Interviewer: This site on a response regulator transcription factor from unclassified Nitrospirota mixes oily side chains with acids and bases. A binder has to cover it without stripping water from charges that it cannot pair.

The target sequence is: MSQIRVLLVDDSDMFLKVEERWLSKDPRVQIVGRTDSGQKAVEHVTRLSPDLVLMDVTIADMDGLETARKIKAKPGAPRIVLVTIETDASLRTEAYAIKVDGFLAKAQMSTDLLPLIQRLFPDS

The starting minibinder, 67 residues long, is: MIDELVEKYIDRFKERAKGLEPEQLSALKQNVKQILKKFEEKGNDDEEEIEKAALKFIDFFIKALKN

A model of the two together, with the target as the first chain:
């Protein structure tokens, strides 16, 4: 059975639980780690080798984008989906420049999170 | 006032929110408050857009925790 190993990065413990429960709707998803720090996220990527990092941009303003940049700089980088309270053109442009794999507003997660994962990790 | 709007938007879901533990409800209120503060910081006073974002987030939050 193919598993999608997911690292969650968010400084709200309750929102991490919300994310975990919503992601459990896709039975292929396995949460392999949780952290509230961009620096620890970089370390966890190395140690855990996740397939996907779901990361809140607001954990330290631009730290989330810098964290994504550092992770993407390595060969074999995981897919990265950024989560924000709201989207705007400037933040979206920066996310594209880093080549993240997805970008979600928190308000759109109920409609968009699972379809995005399906697109990134198709069952074929 | 932001706190009053947070209560107003959450109250529209009060039957669905009854099962939330105090910690869950507090986290929901905090997240909705952050959404409203972000609109205020950008100077966006479009009430329809603000309400839509808040209500969609509340719906998502409750669905995730109760399912």
């Amino acid at each position: 059975m193919s598993q999608i190993r997911v690292l969650l990065v968010d400084d709200s413990d309750m929102f991490l639980k919300v994310e975990e429960r919503w992601l459990s709707k896709d039975p292929r998803v396995q949460i392999v780690g949780r952290t509230d720090s961009g620096q620890k996220a970089v370390e966890h990527v190395t140690r855990l080798s996740p397939d996907l990092v779901l990361m809140d941009v607001t954990i330290a303003d631009m730290d989330g984008l810098e964290t994504a940049r550092k992770i993407k700089a390595k060969p074999g980088a995981p897919r990265i989906v950024l989560v924000t309270i709201e989207t705007d053109a400037s933040l979206r442009t920066e996310a594209y420049a880093i080549k993240v794999d997805g970008f979600l507003a928190k308000a759109q997660m109920s409609t968009d999170l699972l379809p995005l994962i399906q697109r990134l990790f198709p069952d074929s | 006032m932001i706190d009053e709007l947070v209560e107003k938007y959450i109250d529209r879901f009060k039957e669905r929110a009854k099962g939330l533990e105090p910690e869950q409800l507090s986290a929901l209120k905090q997240n909705v408050k952050q959404i409203l503060k972000k609109f205020e910081e950008k100077g966006n006073d479009d009430e329809e857009e603000i309400e839509k974002a808040a209500l969609k987030f509340i719906d998502f939050f409750i669905k995730a925790l109760k399912n």

Designer: All the structures and binding effects we discuss are computed, and none is measured.

Interviewer: The starting binder is our template, the design to beat. It has no reliable pose, so its contacts are unknown. Is Gln34→Trp with Lys38→Tyr and Phe39→Asn, all in its second helix, an upgrade?

Designer: No, a predicted downgrade. This candidate has no reliable pose either, so contacts cannot say why.

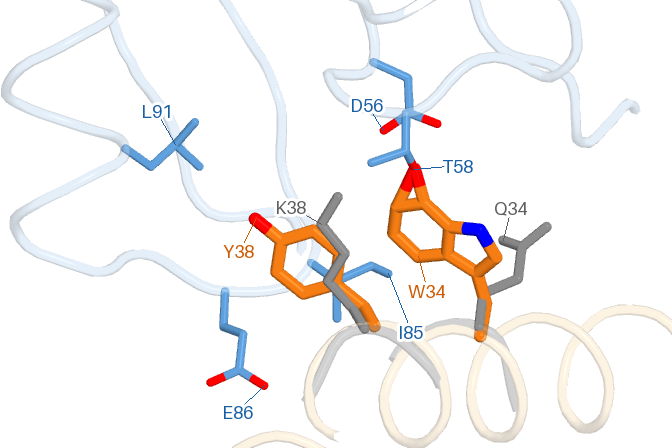
Lys38→Tyr and Gln34→Trp near target Thr58, Ile85 and Glu86, with the old binder overlaid on the new pose, old side chains gray, new ones orange and target residues blue. In every panel, a dashed line is a polar contact in that particular model; the text counts only contacts that most of the models share.

Interviewer: Take Asn31→Gly in the second helix, with Ala53→Gln and Phe61→Ile in the third. Does that help or hurt?

Designer: It hurts predicted binding. There is still no trustworthy interface to interpret, and the template stays.

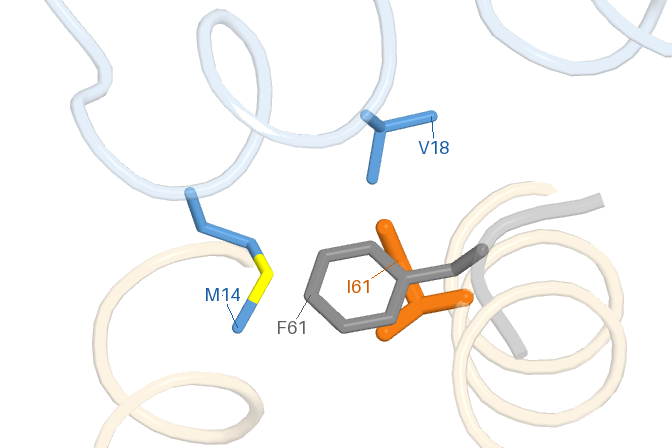
Phe61→Ile beside target Met14 and Val18.

Interviewer: Would Asn31→Phe, with Lys56→Gly and Phe60→Trp in the third helix, hurt the binder's grip?

Designer: No, it is predicted to improve it greatly, and this becomes the template. A defined pose appears, with Trp60 nestled among target Phe15, Val18, Glu19, Trp22, Met109 and Ser110. Phe31 meets target Phe15, while Gly56 just grazes target Ala107. The rings probably bury oily surface and glycine may make room, though no mutation can be credited alone.

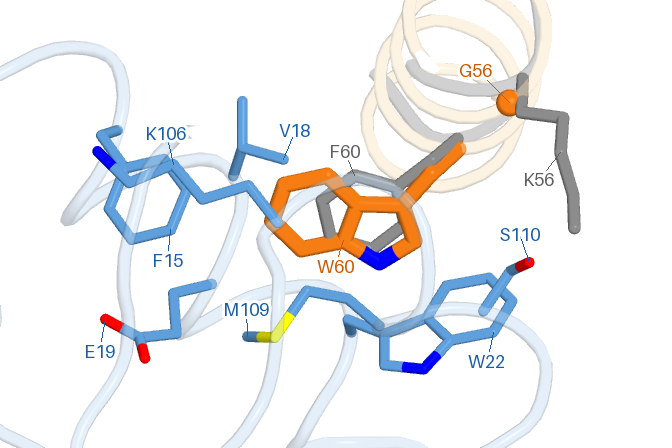
Phe60→Trp and Lys56→Gly with target Phe15, Val18, Trp22 and Met109.

Interviewer: In the third helix, Ala64 rests on target Val18 and Trp22. Leu65 also touches Val18, and its backbone hydrogen-bonds to target Arg21. I need a binder at least as good as the template. Does Ala64→Gln with Leu65→Ile clear that bar?

Designer: No, the prediction falls far short, and the pose becomes uncertain. Glutamine may crowd a snug spot, and isoleucine, branched near the backbone, may suit the helix less.

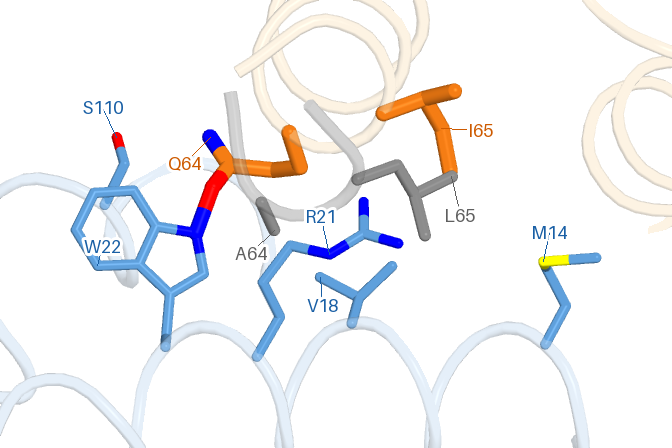
Ala64→Gln and Leu65→Ile near target Val18, Arg21 and Trp22.

Interviewer: Phe31 lies on target Phe15, and third-helix Phe57 on target Lys106. Second-helix Lys42 touches target Asp88 and hydrogen-bonds to the backbone of target Thr87. Are Phe31→Tyr, Lys42→Arg and Phe57→Asn together predicted to strengthen or weaken binding?

Designer: To weaken it sharply, leaving no dependable pose. Adding polarity where phenyl rings cover the target may make burial costly.

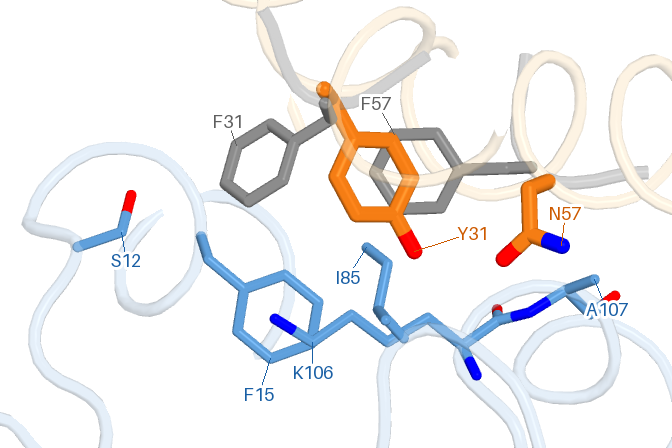
Phe31→Tyr and Phe57→Asn, overlaid on the earlier pose, near target Phe15, Ile85 and Lys106.

Interviewer: Phe57 still leans on target Lys106, and Lys63, further along that helix, only brushes target Trp22. What's the verdict on Phe57→Val with Lys63→Val?

Designer: Unfavourable, with weaker predicted binding. Val57 keeps its partner and Val63 settles onto Trp22, but binder Gln34 loses target Ile85 and binder Ala64 loses target Val18. Those losses may outweigh the local gain.

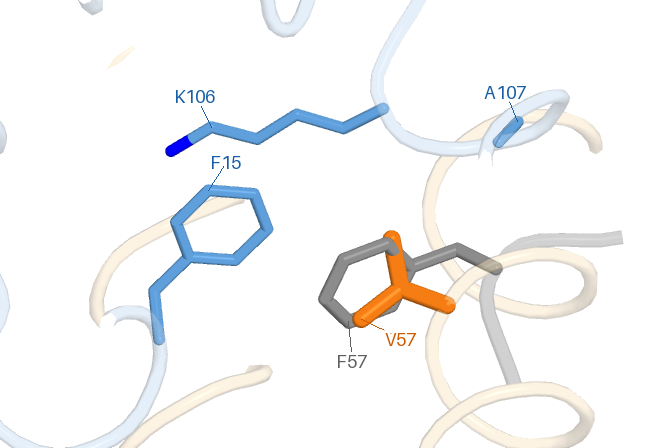
Phe57→Val with target Phe15, Lys106 and Ala107.

Interviewer: Phe31 touches target Phe15, Trp60 fills the patch around target Trp22, and Leu65 meets target Val18 and Arg21. Is Phe31→Tyr with Trp60→Ser and Leu65→Lys an upgrade?

Designer: No, a large predicted downgrade, with no settled pose. Serine probably leaves the tryptophan's space empty, although the other polar substitutions could contribute.

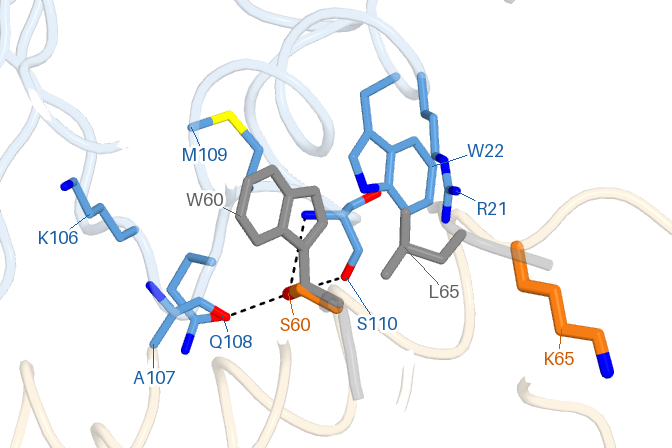
Trp60→Ser and Leu65→Lys near target Arg21, Trp22 and Met109.

Interviewer: Phe57 contacts target Lys106, Phe61 target Met14 and Val18, and Ala64 target Val18 and Trp22. Does combining Phe57→Trp, Phe61→Tyr and Ala64→Trp help or hurt?

Designer: It hurts badly in the prediction, and the binder can no longer be placed reliably. So much added bulk on one helix face may hold the surfaces apart.

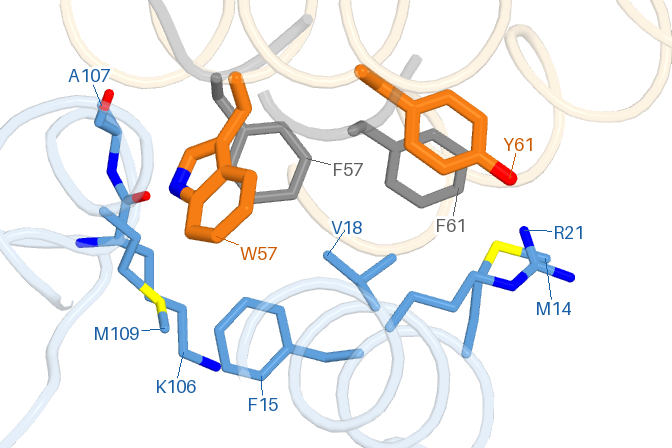
Phe57→Trp and Phe61→Tyr with target Met14, Val18 and Lys106.

Interviewer: Second-helix Ile35 and Lys38 both touch target Ile85, and Lys38 reaches target Glu86 too. Leu65 remains against target Val18 and Arg21. Would Ile35→Gln, Lys38→Arg and Leu65→Phe hurt the grip?

Designer: No, the modelled grip improves, making this the template. The pose shifts. Arg38 forms salt bridges with target Asp11 and Asp56 and touches Ile85, though it sits near the target's positive Lys106. Gln35 makes only glancing contacts, and Phe65 covers Val18 and Arg21. Binder Phe31 gains target Met14 and Val18, and binder Phe39 gains Ile85, while binder Glu23, Gln24 and Ala27 leave Met14. Charge pairing and broader aromatic cover plausibly share the credit.

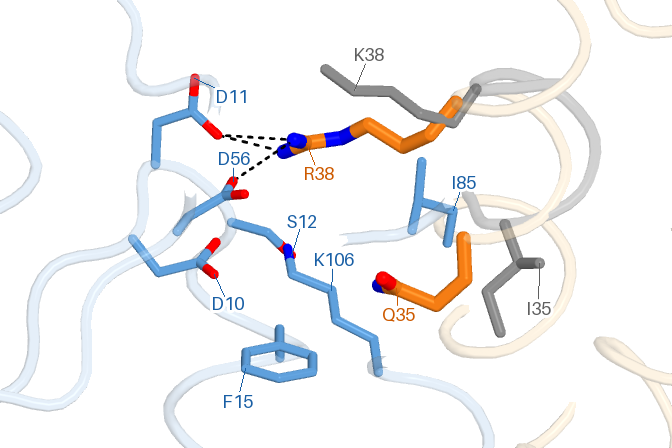
Lys38→Arg and Ile35→Gln, with the old binder overlaid on the new pose, near target Asp11, Asp56 and Ile85.

Interviewer: Phe57 now spans target Ile85, Lys106 and Ala107. Lys63 rests on target Trp22, its backbone bonded to target Lys25. Is Phe57→Leu with Lys63→Arg at least as good as the template?

Designer: Yes, it roughly matches it in the prediction, without replacing it. Leu57 keeps only Lys106, and Arg63 only Trp22. In possible compensation, binder Gln35 hydrogen-bonds to target Ser12 and Lys106, and binder Ala27 regains target Met14.

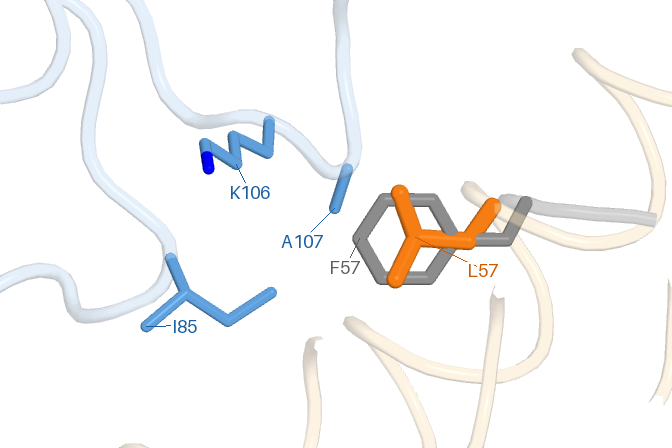
Phe57→Leu beside target Ile85, Lys106 and Ala107.

Interviewer: Phe31 covers target Met14, Phe15 and Val18, Gln35 skims the surface, and Arg38 pairs with the target aspartates. Should Phe31→Gln, Gln35→Ile and Arg38→Lys strengthen or weaken binding?

Designer: They are predicted to weaken it greatly. Gln31 hydrogen-bonds to target Ser12, Ile35 and Lys38 lie on target Ile85, and binder Phe57 loses its contacts. Binder Lys42 pairs with target Glu86, but binder Glu49 brings a like charge close to that acid. These contacts apparently cannot replace the aromatic packing and aspartate bridges.

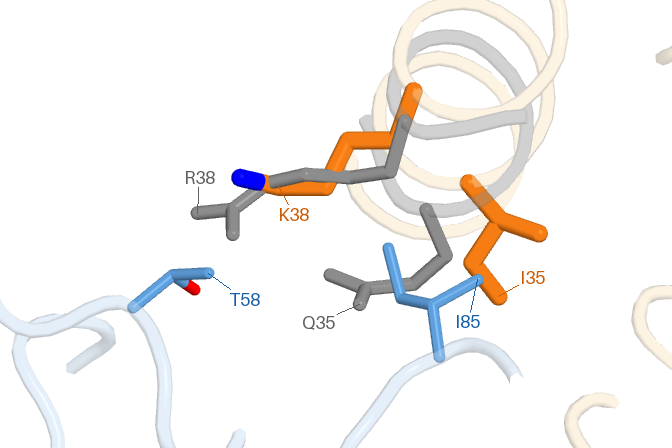
Arg38→Lys and Gln35→Ile, with the old binder overlaid on the new pose, near target Thr58 and Ile85.

Interviewer: Loop residue Asn44 hydrogen-bonds to target Glu86, Phe57 spans target Ile85, Lys106 and Ala107, and Ala64 sits against target Arg21. What's the verdict on Asn44→Gln, Phe57→Met and Ala64→Ser?

Designer: Unfavourable, with much weaker computed binding. Gln44 hardly reaches Glu86, Met57 retains only Lys106, and Ser64 keeps the backbone bond to Arg21 without the packing. Binder Phe65 also loses target Val18. Binder Arg38 gains a bridge to target Asp10, but the looser fit seems to dominate.

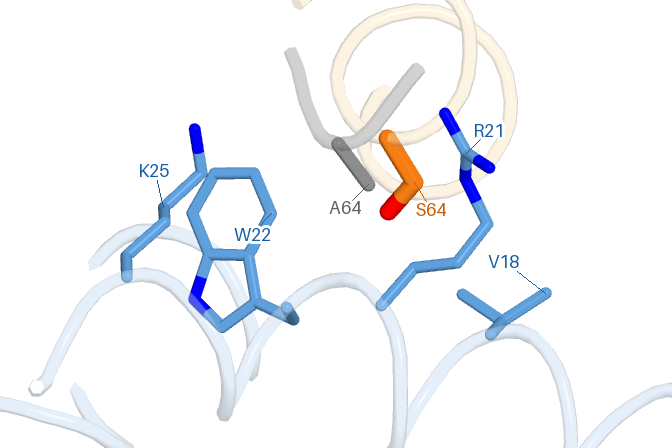
Ala64→Ser among target Val18, Arg21, Trp22 and Lys25.

Interviewer: Met1, at the binder's tip, has no lasting contact. Phe61 touches target Val18, and Lys63 target Trp22 and Lys25. Is Met1→Ser with Phe61→Tyr and Lys63→Arg an upgrade?

Designer: Yes, a predicted upgrade, and all three enter the template. Ser1 stays free, Tyr61 lies on Val18 and Arg63 on Trp22. Such similar contacts don't explain the gain.

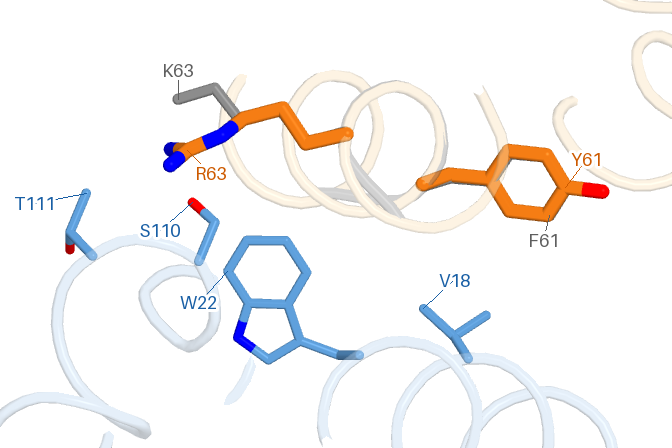
Lys63→Arg and Phe61→Tyr with target Val18 and Trp22.

Interviewer: Gln34 hydrogen-bonds to target Ser12 and touches target Met14. Tyr61 and Phe65 share target Val18, and Phe65 also covers target Arg21. Does Gln34→Ala with Tyr61→Met and Phe65→Val help or hurt?

Designer: It hurts predicted binding severely, and no clear pose remains. Removing a hydrogen bond and both rings probably leaves too little to anchor the binder.

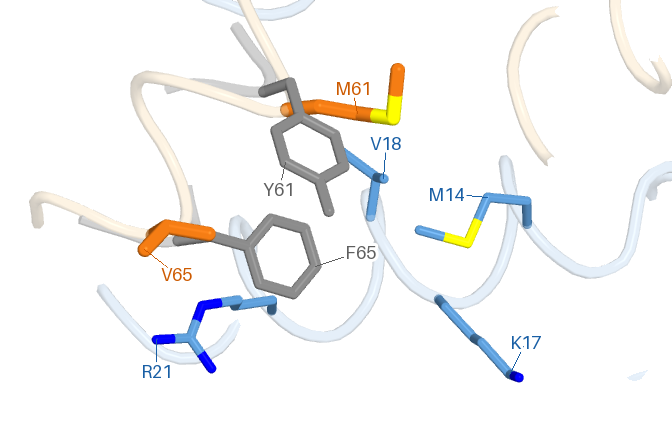
Phe65→Val and Tyr61→Met near target Met14, Val18 and Arg21.

Interviewer: Second-helix Gln30 touches target Met14, Gln35 grazes target Ser12, Phe15, Ile85 and Lys106, and Phe57 covers target Ile85, Lys106 and Ala107. Would Gln30→Met, Gln35→Asn and Phe57→Tyr hurt the grip?

Designer: Yes, binding is expected to weaken a great deal. Met30 keeps Met14, Asn35 skims only Ile85 and Lys106, and Tyr57 loses Ile85. These modest changes don't fully explain so large a drop.

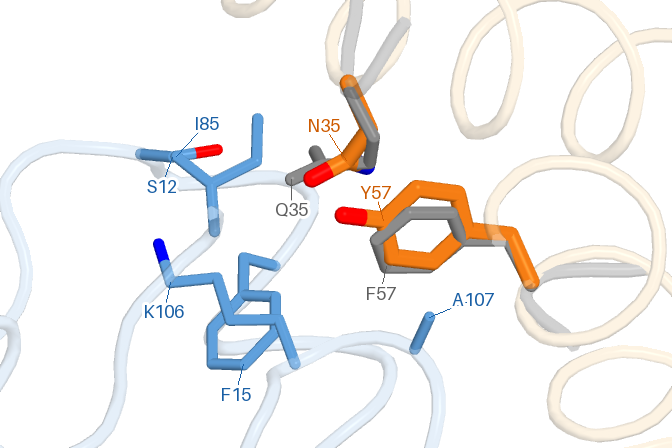
Phe57→Tyr and Gln35→Asn with target Ile85, Lys106 and Ala107.

Interviewer: Phe31 sits over target Met14, Phe15 and Val18, Phe57 around target Lys106, and Ala64 against target Arg21 and Trp22. Does a candidate with Phe31→Met, Phe57→Leu and Ala64→Trp at least equal the template?

Designer: No, it is predicted to fall far short, without a credible pose. Leu57 is tolerated in an earlier candidate, so suspicion falls more on the missing ring at 31 or the bulk at 64.

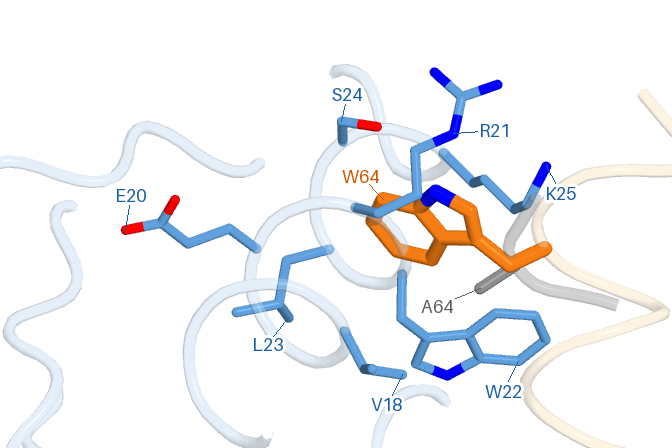
Ala64→Trp, overlaid on the earlier pose, near target Arg21, Trp22 and Lys25.

Interviewer: Second-helix Glu40 has no persistent contact, and third-helix Lys66 only brushes target Lys25. Is Glu40→Lys with Lys66→Leu predicted to strengthen or weaken binding?

Designer: To strengthen it, so both join the template. Neither new residue holds a target contact, so the interface offers no explanation. An effect on the binder's own helices or charge distribution is possible.

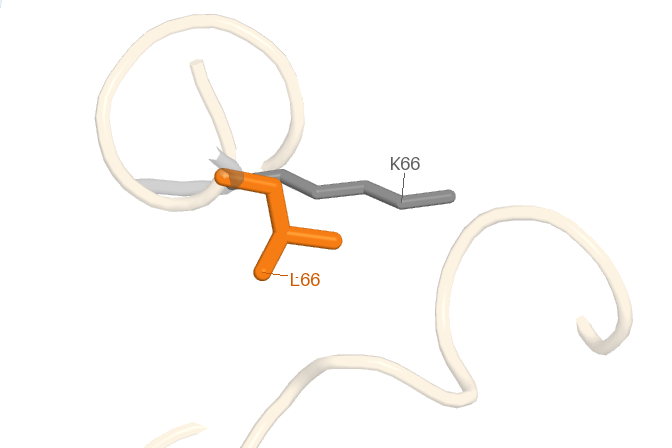
Lys66→Leu, with no target residue near enough to draw.

Interviewer: Phe31 covers target Met14, Phe15 and Val18, Arg38 pairs with target Asp11, and Tyr61 touches Val18. What's the verdict on Phe31→Val, Arg38→His and Tyr61→Phe?

Designer: Unfavourable, with far weaker modelled binding. Val31 reaches only Met14, His38 trades the salt bridge for target Ile85 and a hydrogen bond to target Glu86, and Phe61 touches Met14 and Val18. Binder Gln34 loses its contacts too. The shorter side chains at 31 and 38 probably cannot span the same gaps, and histidine is mostly uncharged.

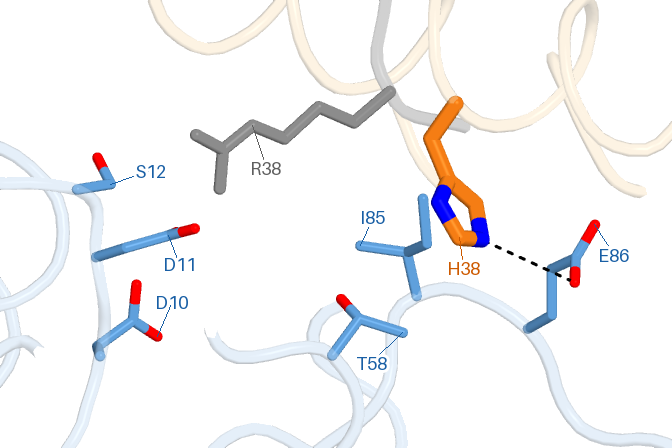
Arg38→His with target Asp11, Ile85 and Glu86.

Interviewer: Gln34 contacts target Ser12 and Met14, Arg38 bridges to target Asp11, and Lys42 lies along target Ile85 and Glu86. Is Gln34→Arg with Arg38→Ala and Lys42→Arg an upgrade?

Designer: No, a steep predicted downgrade. Arg34 takes over Asp11, Ala38 loses touch, and Arg42 pairs with Glu86 and hydrogen-bonds to target Thr58. Despite some new packing elsewhere, binder Phe31, Phe57 and Ala64 lose target Val18, Ile85 and Trp22, respectively. Salt bridges seem to pay only when their placement preserves the surrounding fit.

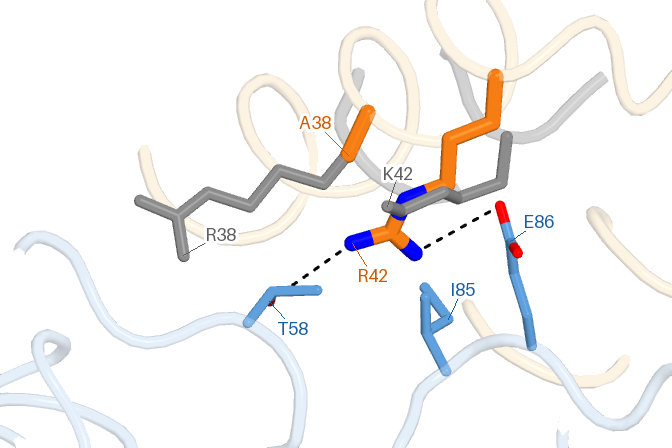
Lys42→Arg and Arg38→Ala, with the old binder overlaid on the new pose, near target Thr58, Ile85 and Glu86.

Interviewer: Which design comes out best overall?

Designer: The template carrying Met1→Ser, Asn31→Phe, Ile35→Gln, Lys38→Arg, Glu40→Lys, Lys56→Gly, Phe60→Trp, Phe61→Tyr, Lys63→Arg, Leu65→Phe and Lys66→Leu. It is predicted to bind far better than the start, with a confidently modelled interface.

Its sequence is: SIDELVEKYIDRFKERAKGLEPEQLSALKQFVKQQLKRFKEKGNDDEEEIEKAALGFIDWYIRAFLN

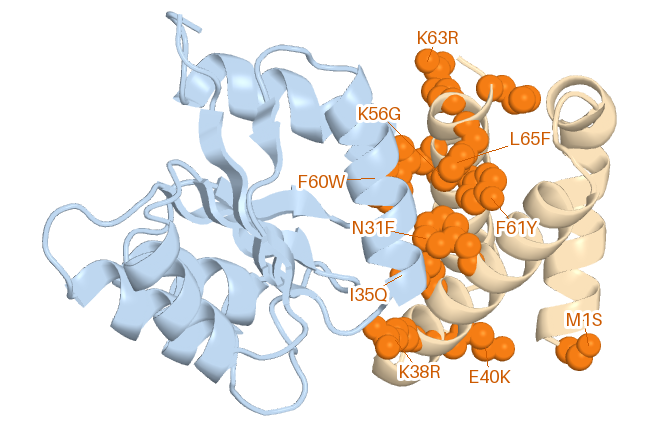
The whole final complex, with the target pale blue, the binder pale orange and side chains that differ from the start as orange spheres.

Interviewer: So what does this target want from a binder?

Designer: The predictions favour aromatic cover of the target helix bearing Met14, Phe15, Val18 and Trp22. The binder supplies it with Trp60, supported by Phe31, Tyr61 and Phe65. Little Ala64 fits against target Arg21 and Trp22, with Arg63 alongside. Phe57 covers target Ile85, Lys106 and Ala107, though leucine can be tolerated there, and binder Phe39 and Lys42 add packing on Ile85. At the polar edge, the predictions favour a long, positive arginine at 38 reaching target Asp11, and a hydrogen-bonding glutamine at 34 for target Ser12.

Because the mutations come in groups, each preference is an inference. On that basis, the predictions favour avoiding smaller or more polar replacements for Phe31 and Trp60, polar groups at 57, anything larger than alanine at 64, and salt bridges gained at the expense of the hydrophobic fit.